Side-chain swaps in an antibody Fv against an Anisakis simplex protein

The target was a p53 DNA-binding domain-containing protein from Anisakis simplex, possibly a single domain of it.

Target sequence: MKISVEPASKRKTSDYVFQSADRMLFARPFVYIPFIMELKRVPPADAVLQIMACYSRHEHSMVAVKRCAHHLSTDDTMIREHFIQCEHQSAVYVNCATPNDPSFIMLPLNELFSSLSPLFIPLKFTCFSSCTGGINRRAVHISFVLKSKLVYD

Starting Fv, with heavy (HC) and light (LC) chains each numbered sequentially: VH: DVQLVESGGGLVQPGGSRKLSCSASGFSLSYNDMHWVRQAPEKGLEWVAYIDIVQNKRYYADTVKGRFTISRDDPKNTLFLQMTSLRSEDTAMYYCVREQLRPGVSIVDFWGQGTTLTVSS VL: DIVMTQATSSVPVTPGESVSISCRSSKSVVDINGYNELYWFLQRPGQSPQLLIYRASNRYSGVPDRFSGSGSGTAFTLTISRLEAEDVGVYYCMQDVQIPVTFGAGTKLELK

The two are predicted to dock like this:
């Protein structure tokens, strides 16, 4: 499985810039960023992609990435607690029982992945990296984990 | 506290039908996968059925396919097993089992108390 | 289907001793991410099964450290050090790498 970001057109460089050499993404909040997933073969019918944000530095690895209180309070959607949100309507949002466990997305692949074509995963980030009480300028990475209970290979 | 309470067992004649219920508390079925597992008297554990939260896909052991249906009612936080065409070999203690979804892992971690189904003339 | 085999059906034990229980699978239980999806449960007399070990070697929350799991691929061992009287019951291994989910037949620990 390979994850990348679609190169920005000139018009979209104000929304995000991806530096492929360093694998660094610089993105505005609240706009969908086109992540690309490639698999070498068609996934099993029950395949699900788990997507979540993690702090990159070891000293913060046990801390859940959460929205700041301001952005949380001004959002009345059912998924308002989720820092990462996916444009695909099939995405399932999981809220963990403990406050320190990260929330995450489960994206079923069976209707989205056609043979031989890359899958676009549009993700938006619902807080600024500078938000006090939220990320507060800590480095973040996006974790993608493939899961299935059917035979694969 | 996490609790799973199964009900609806009892005595049923062969060919009969029965619906088992599992009432969950202390967590939401909306965020967890669920199983039914059974144990015949003085025998081992046999997996029966599984339902996921993603698209509500349902899977069954070959021994019950076409006869049993797993379902859930998320507003009522209740899991069900609808059983039809019951046979004597379906006699068992039936357990409701949680598979907790966590980041990077899912864990089959909590079993209910069980409800006994007896299929006999 | 993956067949889970626990070759020993019963082991007489004495409190304070160390005991090992084996489980073998007919196929690898390694998932797409490289994890062994192998569980150990304890069923005490008259009780529901309870989780001891997940992913072959991770103790579940609240499980005493005298329980340890090891192995990979197709061969697994549960070790109980300094066995206590409350540890008697039937121990089951289970794979959850693929549907259908399957259990071993169980290994009973009973006091001598």
């Amino acid at each position: 499985m390979k994850i990348s970001v679609e190169p920005a057109s000139k018009r979209k460089t104000s929304d995000y810039v991806f530096q492929s050499a360093d694998r660094m993404l610089f993105a505005r909040p609240f706009v969908y960023i086109p992540f690309i997933m490639e698999l070498k073969r068609v996934p099993p019918a029950d395949a699900v992609l788990q997507i979540m944000a993690c702090y990159s530095r070891h000293e913060h690895s046990m801390v859940a990435v959460k929205r700041c209180a301001h952005h949380l309070s001004t959002d009345d959607t059912m998924i308002r607690e989720h820092f990462i949100q996916c444009e695909h309507q099939s995405a399932v949002y999981v809220n963990c029982a403990t406050p320190n466990d990260p929330s995450f997305i489960m994206l079923p692949l069976n209707e989205l992945f056609s043979s031989l074509s890359p899958l676009f995963i549009p993700l938006k980030f619902t807080c600024f990296s500078s938000c006090t009480g939220g990320i507060n300028r800590r480095a973040v990475h996006i974790s993608f984990v493939l899961k299935s209970k059917l035979v694969y290979d | 506290d996490v609790q799973l309470v199964e009900s609806g067992g009892g005595l049923v004649q062969p060919g009969g039908s029965r619906k088992l219920s599992c009432s969950a508390s202390g967590f939401s079925l909306s965020y967890n996968d669920m199983h039914w597992v059974r144990q015949a008297p003085e025998k081992g554990l046999e997996w029966v059925a599984y339902i996921d939260i993603v698209q509500n896909k349902r899977y069954y052991a070959d021994t019950v396919k076409g006869r049993f249906t797993i379902s859930r009612d998320d507003p009522k936080n209740t899991l069900f097993l609808q059983m039809t065409s019951l046979r004597s070999e379906d006699t068992a203690m039936y357990y409701c089992v949680r598979e907790q979804l966590r980041p990077g892992v899912s864990i089959v971690d909590f079993w209910g108390q069980g409800t006994t189904l007896t299929v006999s003339s | 289907d993956i067949v889970m085999t626990q070759a020993t059906s019963s082991v007489p034990v004495t409190p304070g001793e160390s005991v090992s229980i084996s489980c073998r699978s007919s196929k690898s239980v390694v998932d797409i991410n490289g994890y062994n999806e192998l569980y150990w449960f304890l069923q005490r007399p008259g009780q529901s099964p309870q989780l001891l070990i997940y992913r072959a070697s991770n103790r579940y929350s609240g499980v005493p450290d005298r329980f340890s799991g090891s192995g990979s691929g197709t061969a697994f061992t549960l070790t109980i050090s300094r066995l206590e009287a409350e540890d008697v019951g039937v121990y089951y291994c289970m794979q959850d790498v693929q549907i259908p989910v399957t259990f071993g037949a169980g290994t009973k620990l009973e006091l001598k």

All structures and binding outcomes here were computed, and none was measured in an experiment.

1. HC Y50→E, in CDR-H2, was predicted to weaken binding greatly. The tyrosine had rested against K149, in a target loop, and without it the complex could not be modelled reliably. Glutamate might seem a natural partner for lysine, but an aromatic ring can lie along the lysine's carbon chain, and that fit probably mattered more than charge.

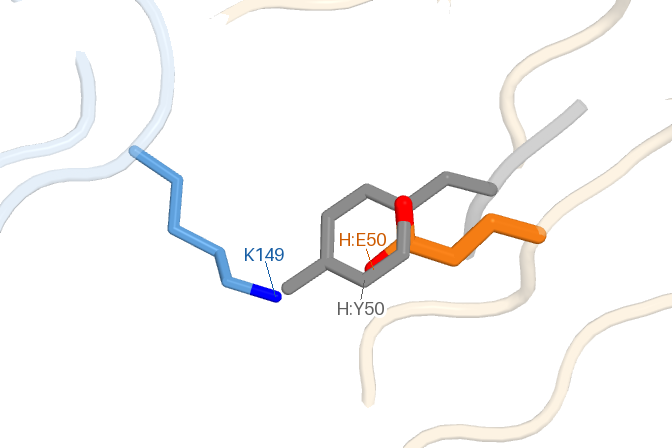
HC Y50→E beside target K149, with the old side chain gray, the new one orange and target residues blue. Only one of the repeated predictions is pictured each time, with dashes for its possible hydrogen bonds; the text goes by what most predictions agree on, which may be fewer bonds.

2. HC Y31→D (CDR-H1), HC Q55→E (CDR-H2) and LC I32→L (CDR-L1) together left predicted binding about the same. The aspartate stayed against target V94 and N95, hydrogen bonding to the backbone of N95. The glutamate kept target P108 but lost the hydrogen bond to N110, while the leucine still met target L146. Elsewhere, HC I53 reached target V92 and LC R55 came near the like-charged target K147. Small gains and losses may have cancelled, and the start remained the working design.

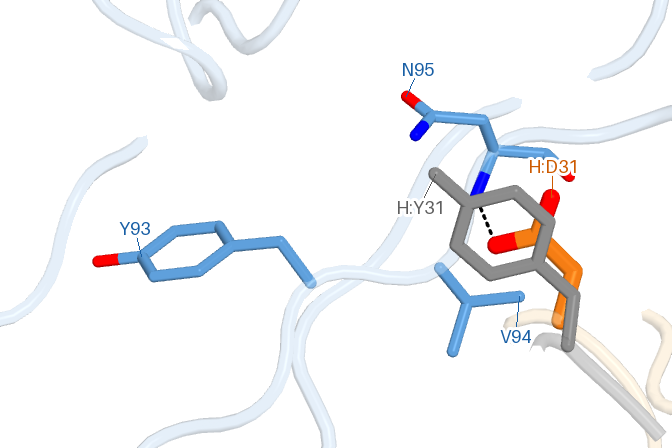
HC Y31→D with target Y93, V94 and N95.

3. With LC I32→D alone, the modelled interface was about as good as before. The side chain gave up its hydrophobic contact with target L146 and lay against target Y152 instead. The position evidently tolerated a charge, perhaps because it had another partner within reach. The swap was not kept.

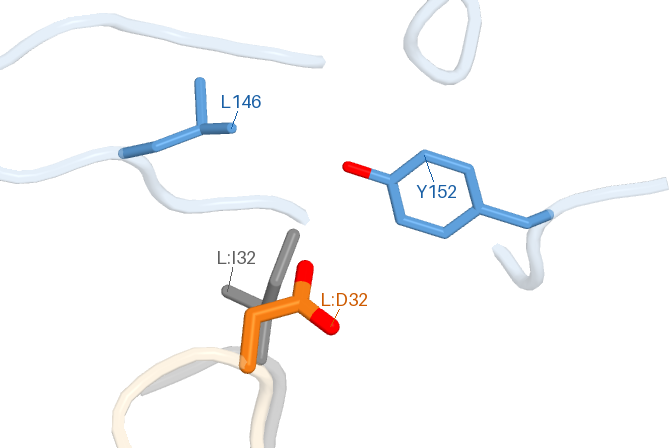
LC I32→D with target L146 and Y152.

4. HC G104→R and HC V105→A in CDR-H3, with LC Q98→E in CDR-L3, gave a large predicted loss. The glycine's backbone had hydrogen bonded to target Q50, the valine had grazed target K147, and the glutamine had touched target V151. The mutant had no dependable placement. Arginine may have crowded a spot where glycine let the loop approach a target strand, but no swap was tested separately.

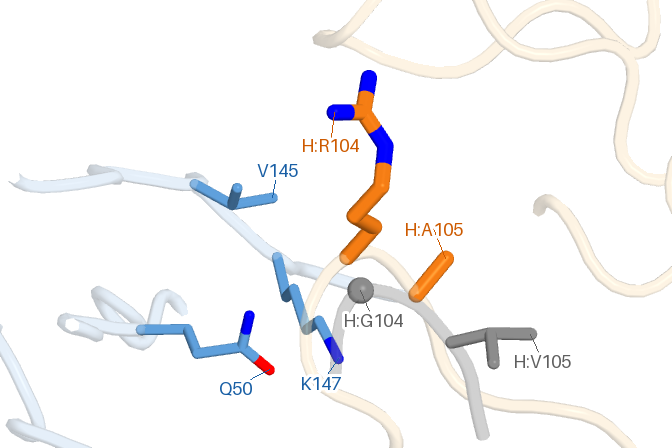
HC G104→R and V105→A with target Q50, V145 and K147.

5. The mutant with HC V54→T (CDR-H2), LC I32→V and LC D96→F (CDR-L3) was predicted to bind far more weakly. HC V54 had sat on a hydrophobic patch formed by target V48, V92 and P108, LC I32 had met target L146, and LC D96 had made a salt bridge with target K149. The new contacts were too uncertain to read. A hydroxyl on the patch and the missing acid were both plausible costs.

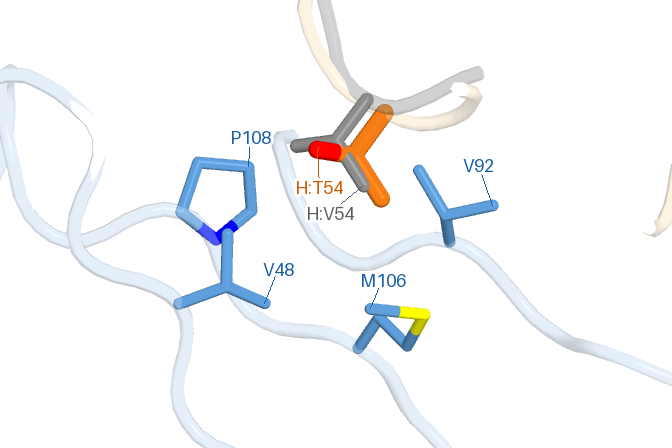
HC V54→T with target V48, V92, M106 and P108.

6. HC V54→L, LC I32→V and LC D96→S were together predicted to weaken binding. Again the Fv could not be placed with confidence. Leucine kept position 54 hydrophobic but changed its size and branching, and serine could not replace the salt bridge to target K149. Like mutant 5, this one disturbed both sites and shortened LC 32, so the cause stayed unresolved.

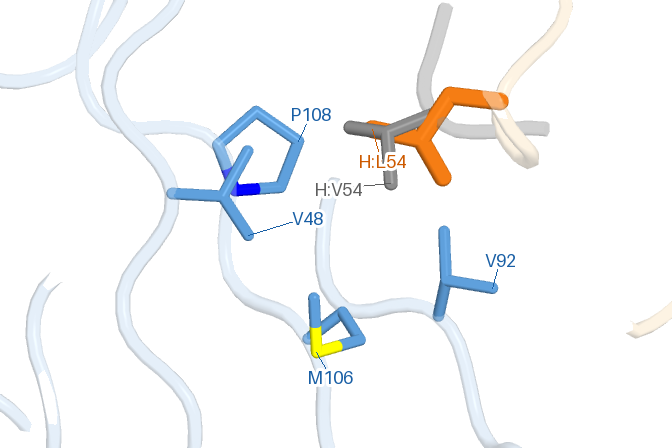
HC V54→L with target V48, V92, M106 and P108.

7. HC Y50→D was predicted to destabilize the complex severely. As with glutamate, no trustworthy arrangement emerged once the ring beside target K149 was gone. That lysine already paired with HC E99 and LC D96, so another acid probably offered little in exchange for the tyrosine's broad surface.

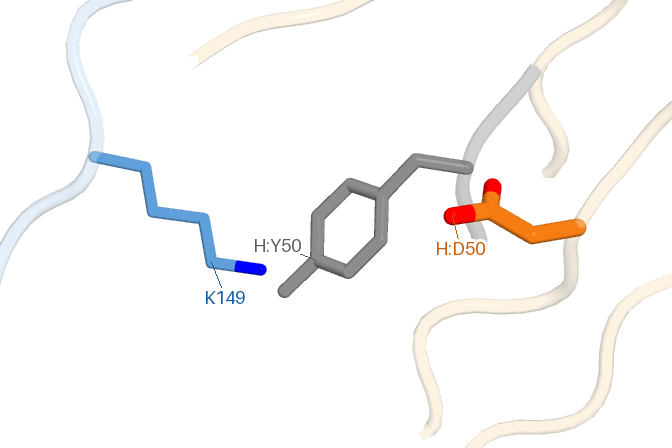
HC Y50→D beside target K149.

8. HC D52→R, in CDR-H2, was predicted to strengthen binding. The aspartate had made no steady contact with the target, whereas the arginine hydrogen bonded to the backbone of target D46. HC K57 meanwhile lost its bond to the backbone of target A45. Arginine's reach, and a positive charge near an acidic loop residue, likely explained the benefit. This mutant became the working design.

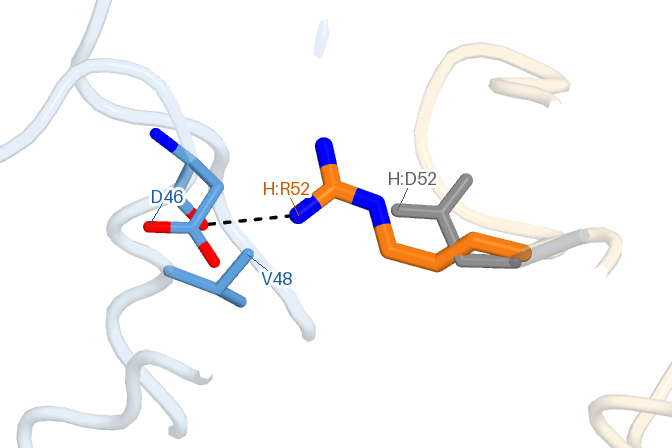
HC D52→R with target D46 and V48.

9. With HC Y50→K and HC V54→L, the modelled interface deteriorated sharply. In the working design, the tyrosine only brushed target K149, and the valine lay on target V48, M106 and P108. The mutant's position was uncertain. The new lysine may have repelled target K149, or leucine may have fitted the patch poorly. With acids and now a base giving losses at HC 50, the ring seemed more important than its light contact suggested.

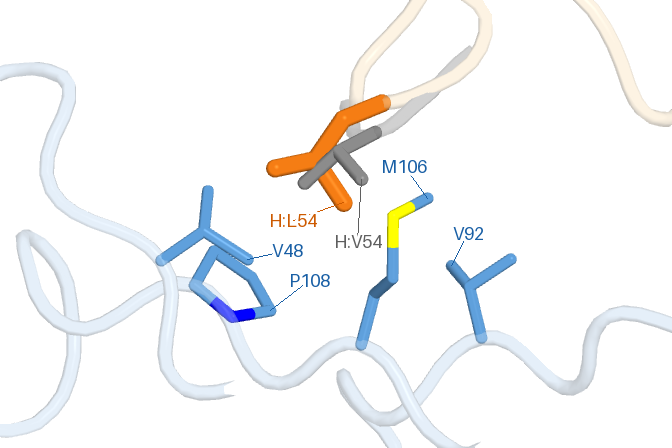
HC V54→L with target V48, V92, M106 and P108.

10. Pairing HC Y31→Q with LC I32→D brought a predicted gain. The tyrosine had covered target Y93, V94 and N95 and hydrogen bonded to N95. Glutamine kept V94 and bonded to the backbones of both Y93 and N95, a role suited to its flexible amide. The aspartate left target L146 and K147 to touch and hydrogen bond with Y152. HC R52 also settled against target D46 and HC V54 regained target V92, though LC R55 approached target K147. LC I32→D had been neutral in mutant 3, but on another background, so glutamine could not take sole credit. Both swaps entered the working design.

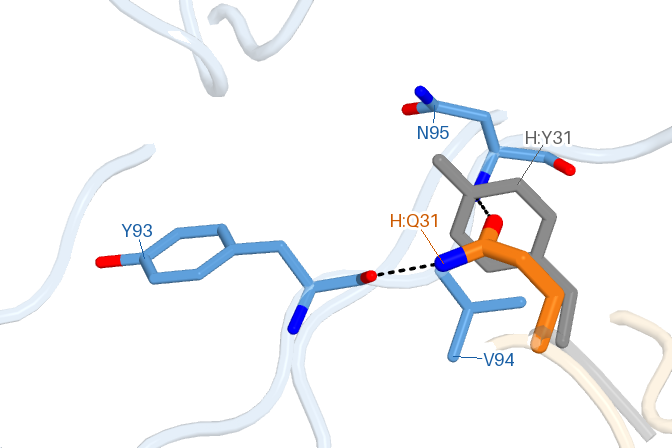
HC Y31→Q with target Y93, V94 and N95.

11. HC Y59→F (CDR-H2), HC P103→K (CDR-H3) and LC I99→V (CDR-L3) were predicted to weaken binding markedly. Phenylalanine lay closer against target D46 and L150 than tyrosine had, and valine preserved the side-chain contact and backbone hydrogen bond with target K149. The proline had nestled among target M52, C96, D101, P102 and F104, of which lysine retained only M52 and P102. A charge in this largely nonpolar site was the likeliest cost, although it was not isolated.

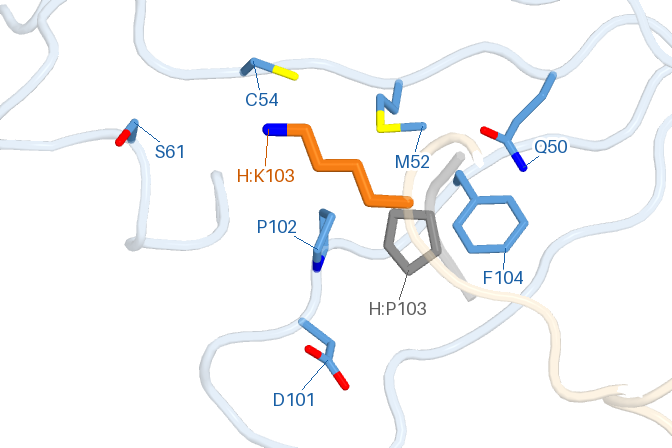
HC P103→K with target Q50, M52, D101, P102 and F104.

12. The CDR-H3 swaps HC L101→I and HC R102→K gave a mutant predicted to bind more weakly. Position 101 moved from target V94 to F104 and M106, while lysine, like arginine, only skimmed target Q50 and F104. HC P103 lost touch with target D101. These conservative swaps may have shifted the loop, but the contacts did not clearly explain the loss.

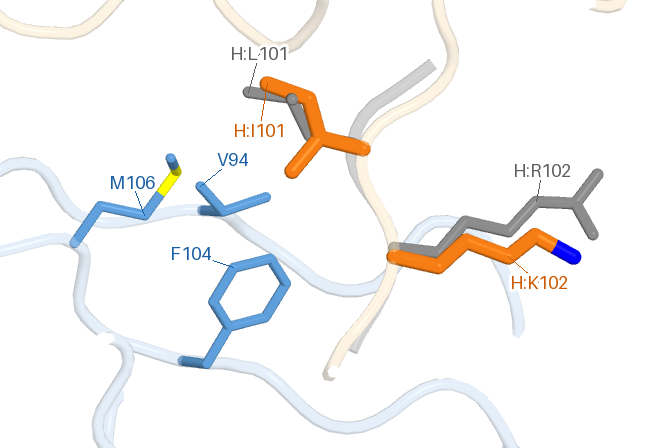
HC L101→I and R102→K with target V94, F104 and M106.

13. The modelled interface deteriorated with HC P103→L, LC D32→R and LC D96→W. Of the proline's partners, leucine kept only target M52 and F104. Arginine traded the hydrogen bond with target Y152 for contact with L146. Tryptophan lay against target K149 and bonded to it through its own backbone, but the salt bridges from both LC 96 and HC E99 disappeared. LC Q98 gained contact with target V151, apparently too little to offset these losses.

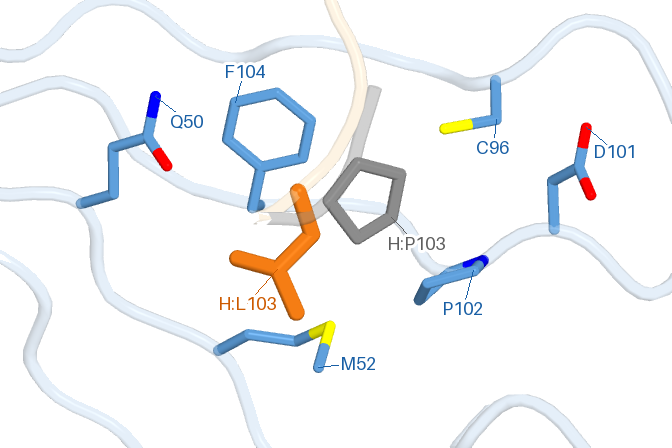
HC P103→L with target M52, C96, D101, P102 and F104.

14. HC K57→Y (CDR-H2) with HC E99→W (CDR-H3) was predicted to destabilize the complex. Position 57 exchanged a glancing contact with target N110 for a fuller one with D46. Tryptophan pressed against target K149 but could not form the glutamate's salt bridge. The backbone of LC D96 gained a hydrogen bond to that lysine, while LC D32 lost its bond to target Y152. As in mutant 13, a ring seemed a poor substitute for an acid beside target K149.

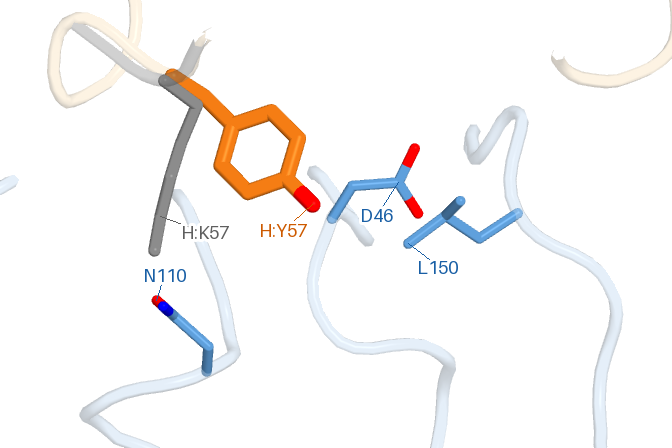
HC K57→Y with target D46, N110 and L150.

15. HC P103→L on its own produced a predicted loss. Leucine again held target M52 and F104 but let go of C96, D101 and P102. With the rest of this Fv unchanged, the compact, rigid proline apparently fitted better, as leucine found no new partners to replace the old.

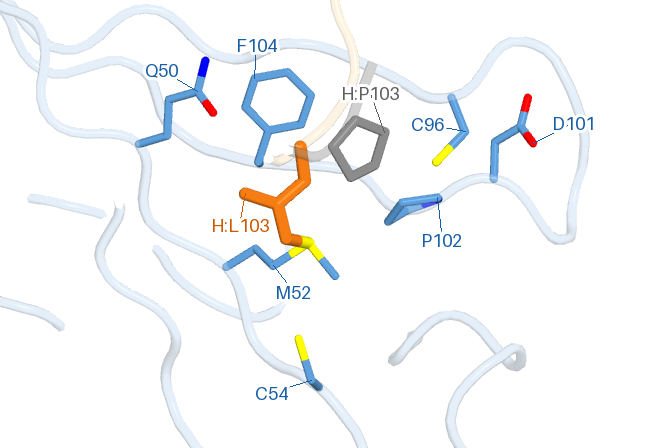
HC P103→L with target M52, C96, D101, P102 and F104.

16. LC N33→K (CDR-L1) and LC D96→S were predicted to weaken binding. Lysine preserved the asparagine's hydrogen bond to the backbone of target L146, but serine hardly reached target K149, and the salt bridge was gone. HC P103 also lost target D101, and LC D32 its bond to target Y152. Removing an acid and adding a base near target K147 and K149 probably made the charges less complementary.

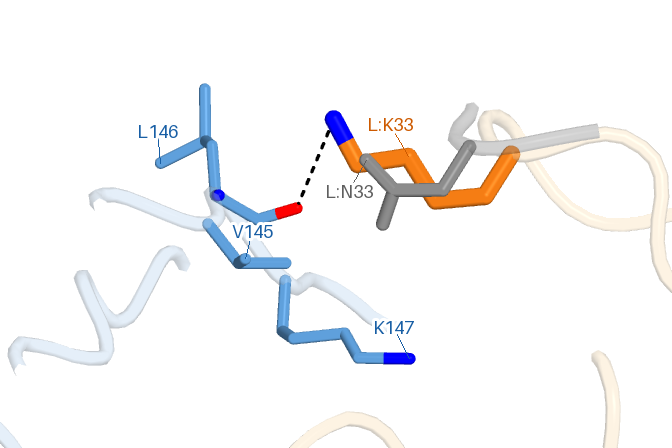
LC N33→K with target V145, L146 and K147.

17. The mutant with HC P103→L, HC V108→Y (CDR-H3) and LC N58→T (CDR-L2) was predicted to bind more tightly. Leucine now lay on target Q50, M52 and V145, keeping only M52 from the proline's site. Tyrosine hydrogen bonded to target K149, where valine had made no steady contact. LC 58 stayed clear of the target before and after. LC E37 gained a salt bridge with target K147, LC R55 no longer sat near that like charge, and LC I99 reached target L150. Since leucine alone had been a predicted loss, the gain depended on one or both companion swaps, with tyrosine the more plausible contributor. All three were kept.

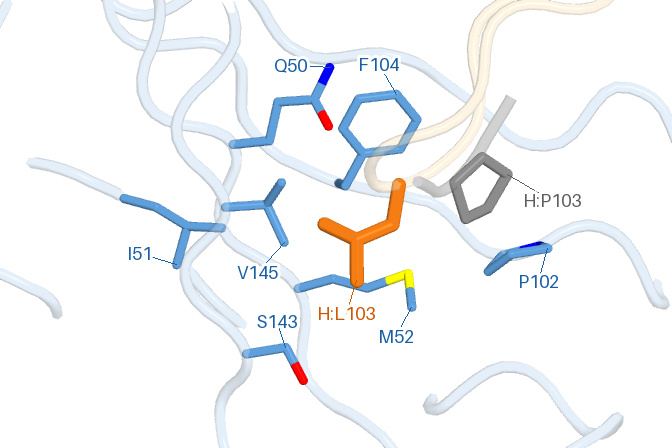
HC P103→L with target Q50, M52, F104 and V145.

Mutant 17 was the best design overall, with a confidently modelled interface and predicted binding far stronger than at the start. It carried HC Y31→Q, D52→R, P103→L and V108→Y, and LC I32→D and N58→T.

Final Fv: VH: DVQLVESGGGLVQPGGSRKLSCSASGFSLSQNDMHWVRQAPEKGLEWVAYIRIVQNKRYYADTVKGRFTISRDDPKNTLFLQMTSLRSEDTAMYYCVREQLRLGVSIYDFWGQGTTLTVSS VL: DIVMTQATSSVPVTPGESVSISCRSSKSVVDDNGYNELYWFLQRPGQSPQLLIYRASTRYSGVPDRFSGSGSGTAFTLTISRLEAEDVGVYYCMQDVQIPVTFGAGTKLELK

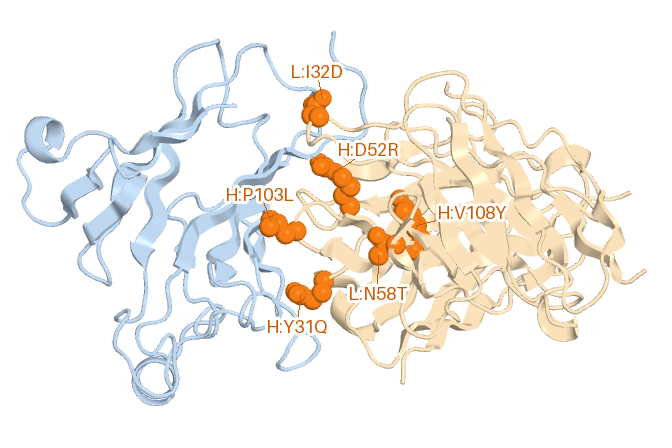
The final complex, with the target pale blue, the binder pale orange and side chains that differ from the start as orange spheres.

The predictions favored a binder that surrounded target K149 with acids at HC 99 and LC 96, tyrosines at HC 50 and HC 108, and the backbone of LC I99. Acids at LC 31 and LC 37 paired with target K147. On the nonpolar strand surface, valine at HC 54 covered target V48, V92, M106 and P108, supported by HC I53 and L101. HC 103 suited a nonpolar residue against target M52, with leucine favored only alongside the other swaps of mutant 17. Beside it, HC G104 bonded to target Q50 and HC R102 paired with target D101.

At the loops and strand ends, the predictions favored hydrogen-bonding side chains: HC R52 for the backbone of target D46, HC Q31 for the backbones of target Y93 and N95, and LC D32 for target Y152, with LC N33 retained at the backbone of target L146. The clearest thing to avoid was an acid in place of HC Y50. Every mutant that removed HC E99 or LC D96, altered HC V54, or put a positive charge at HC 50, 103 or 104 was also a predicted loss, although those swaps were only tested in combination.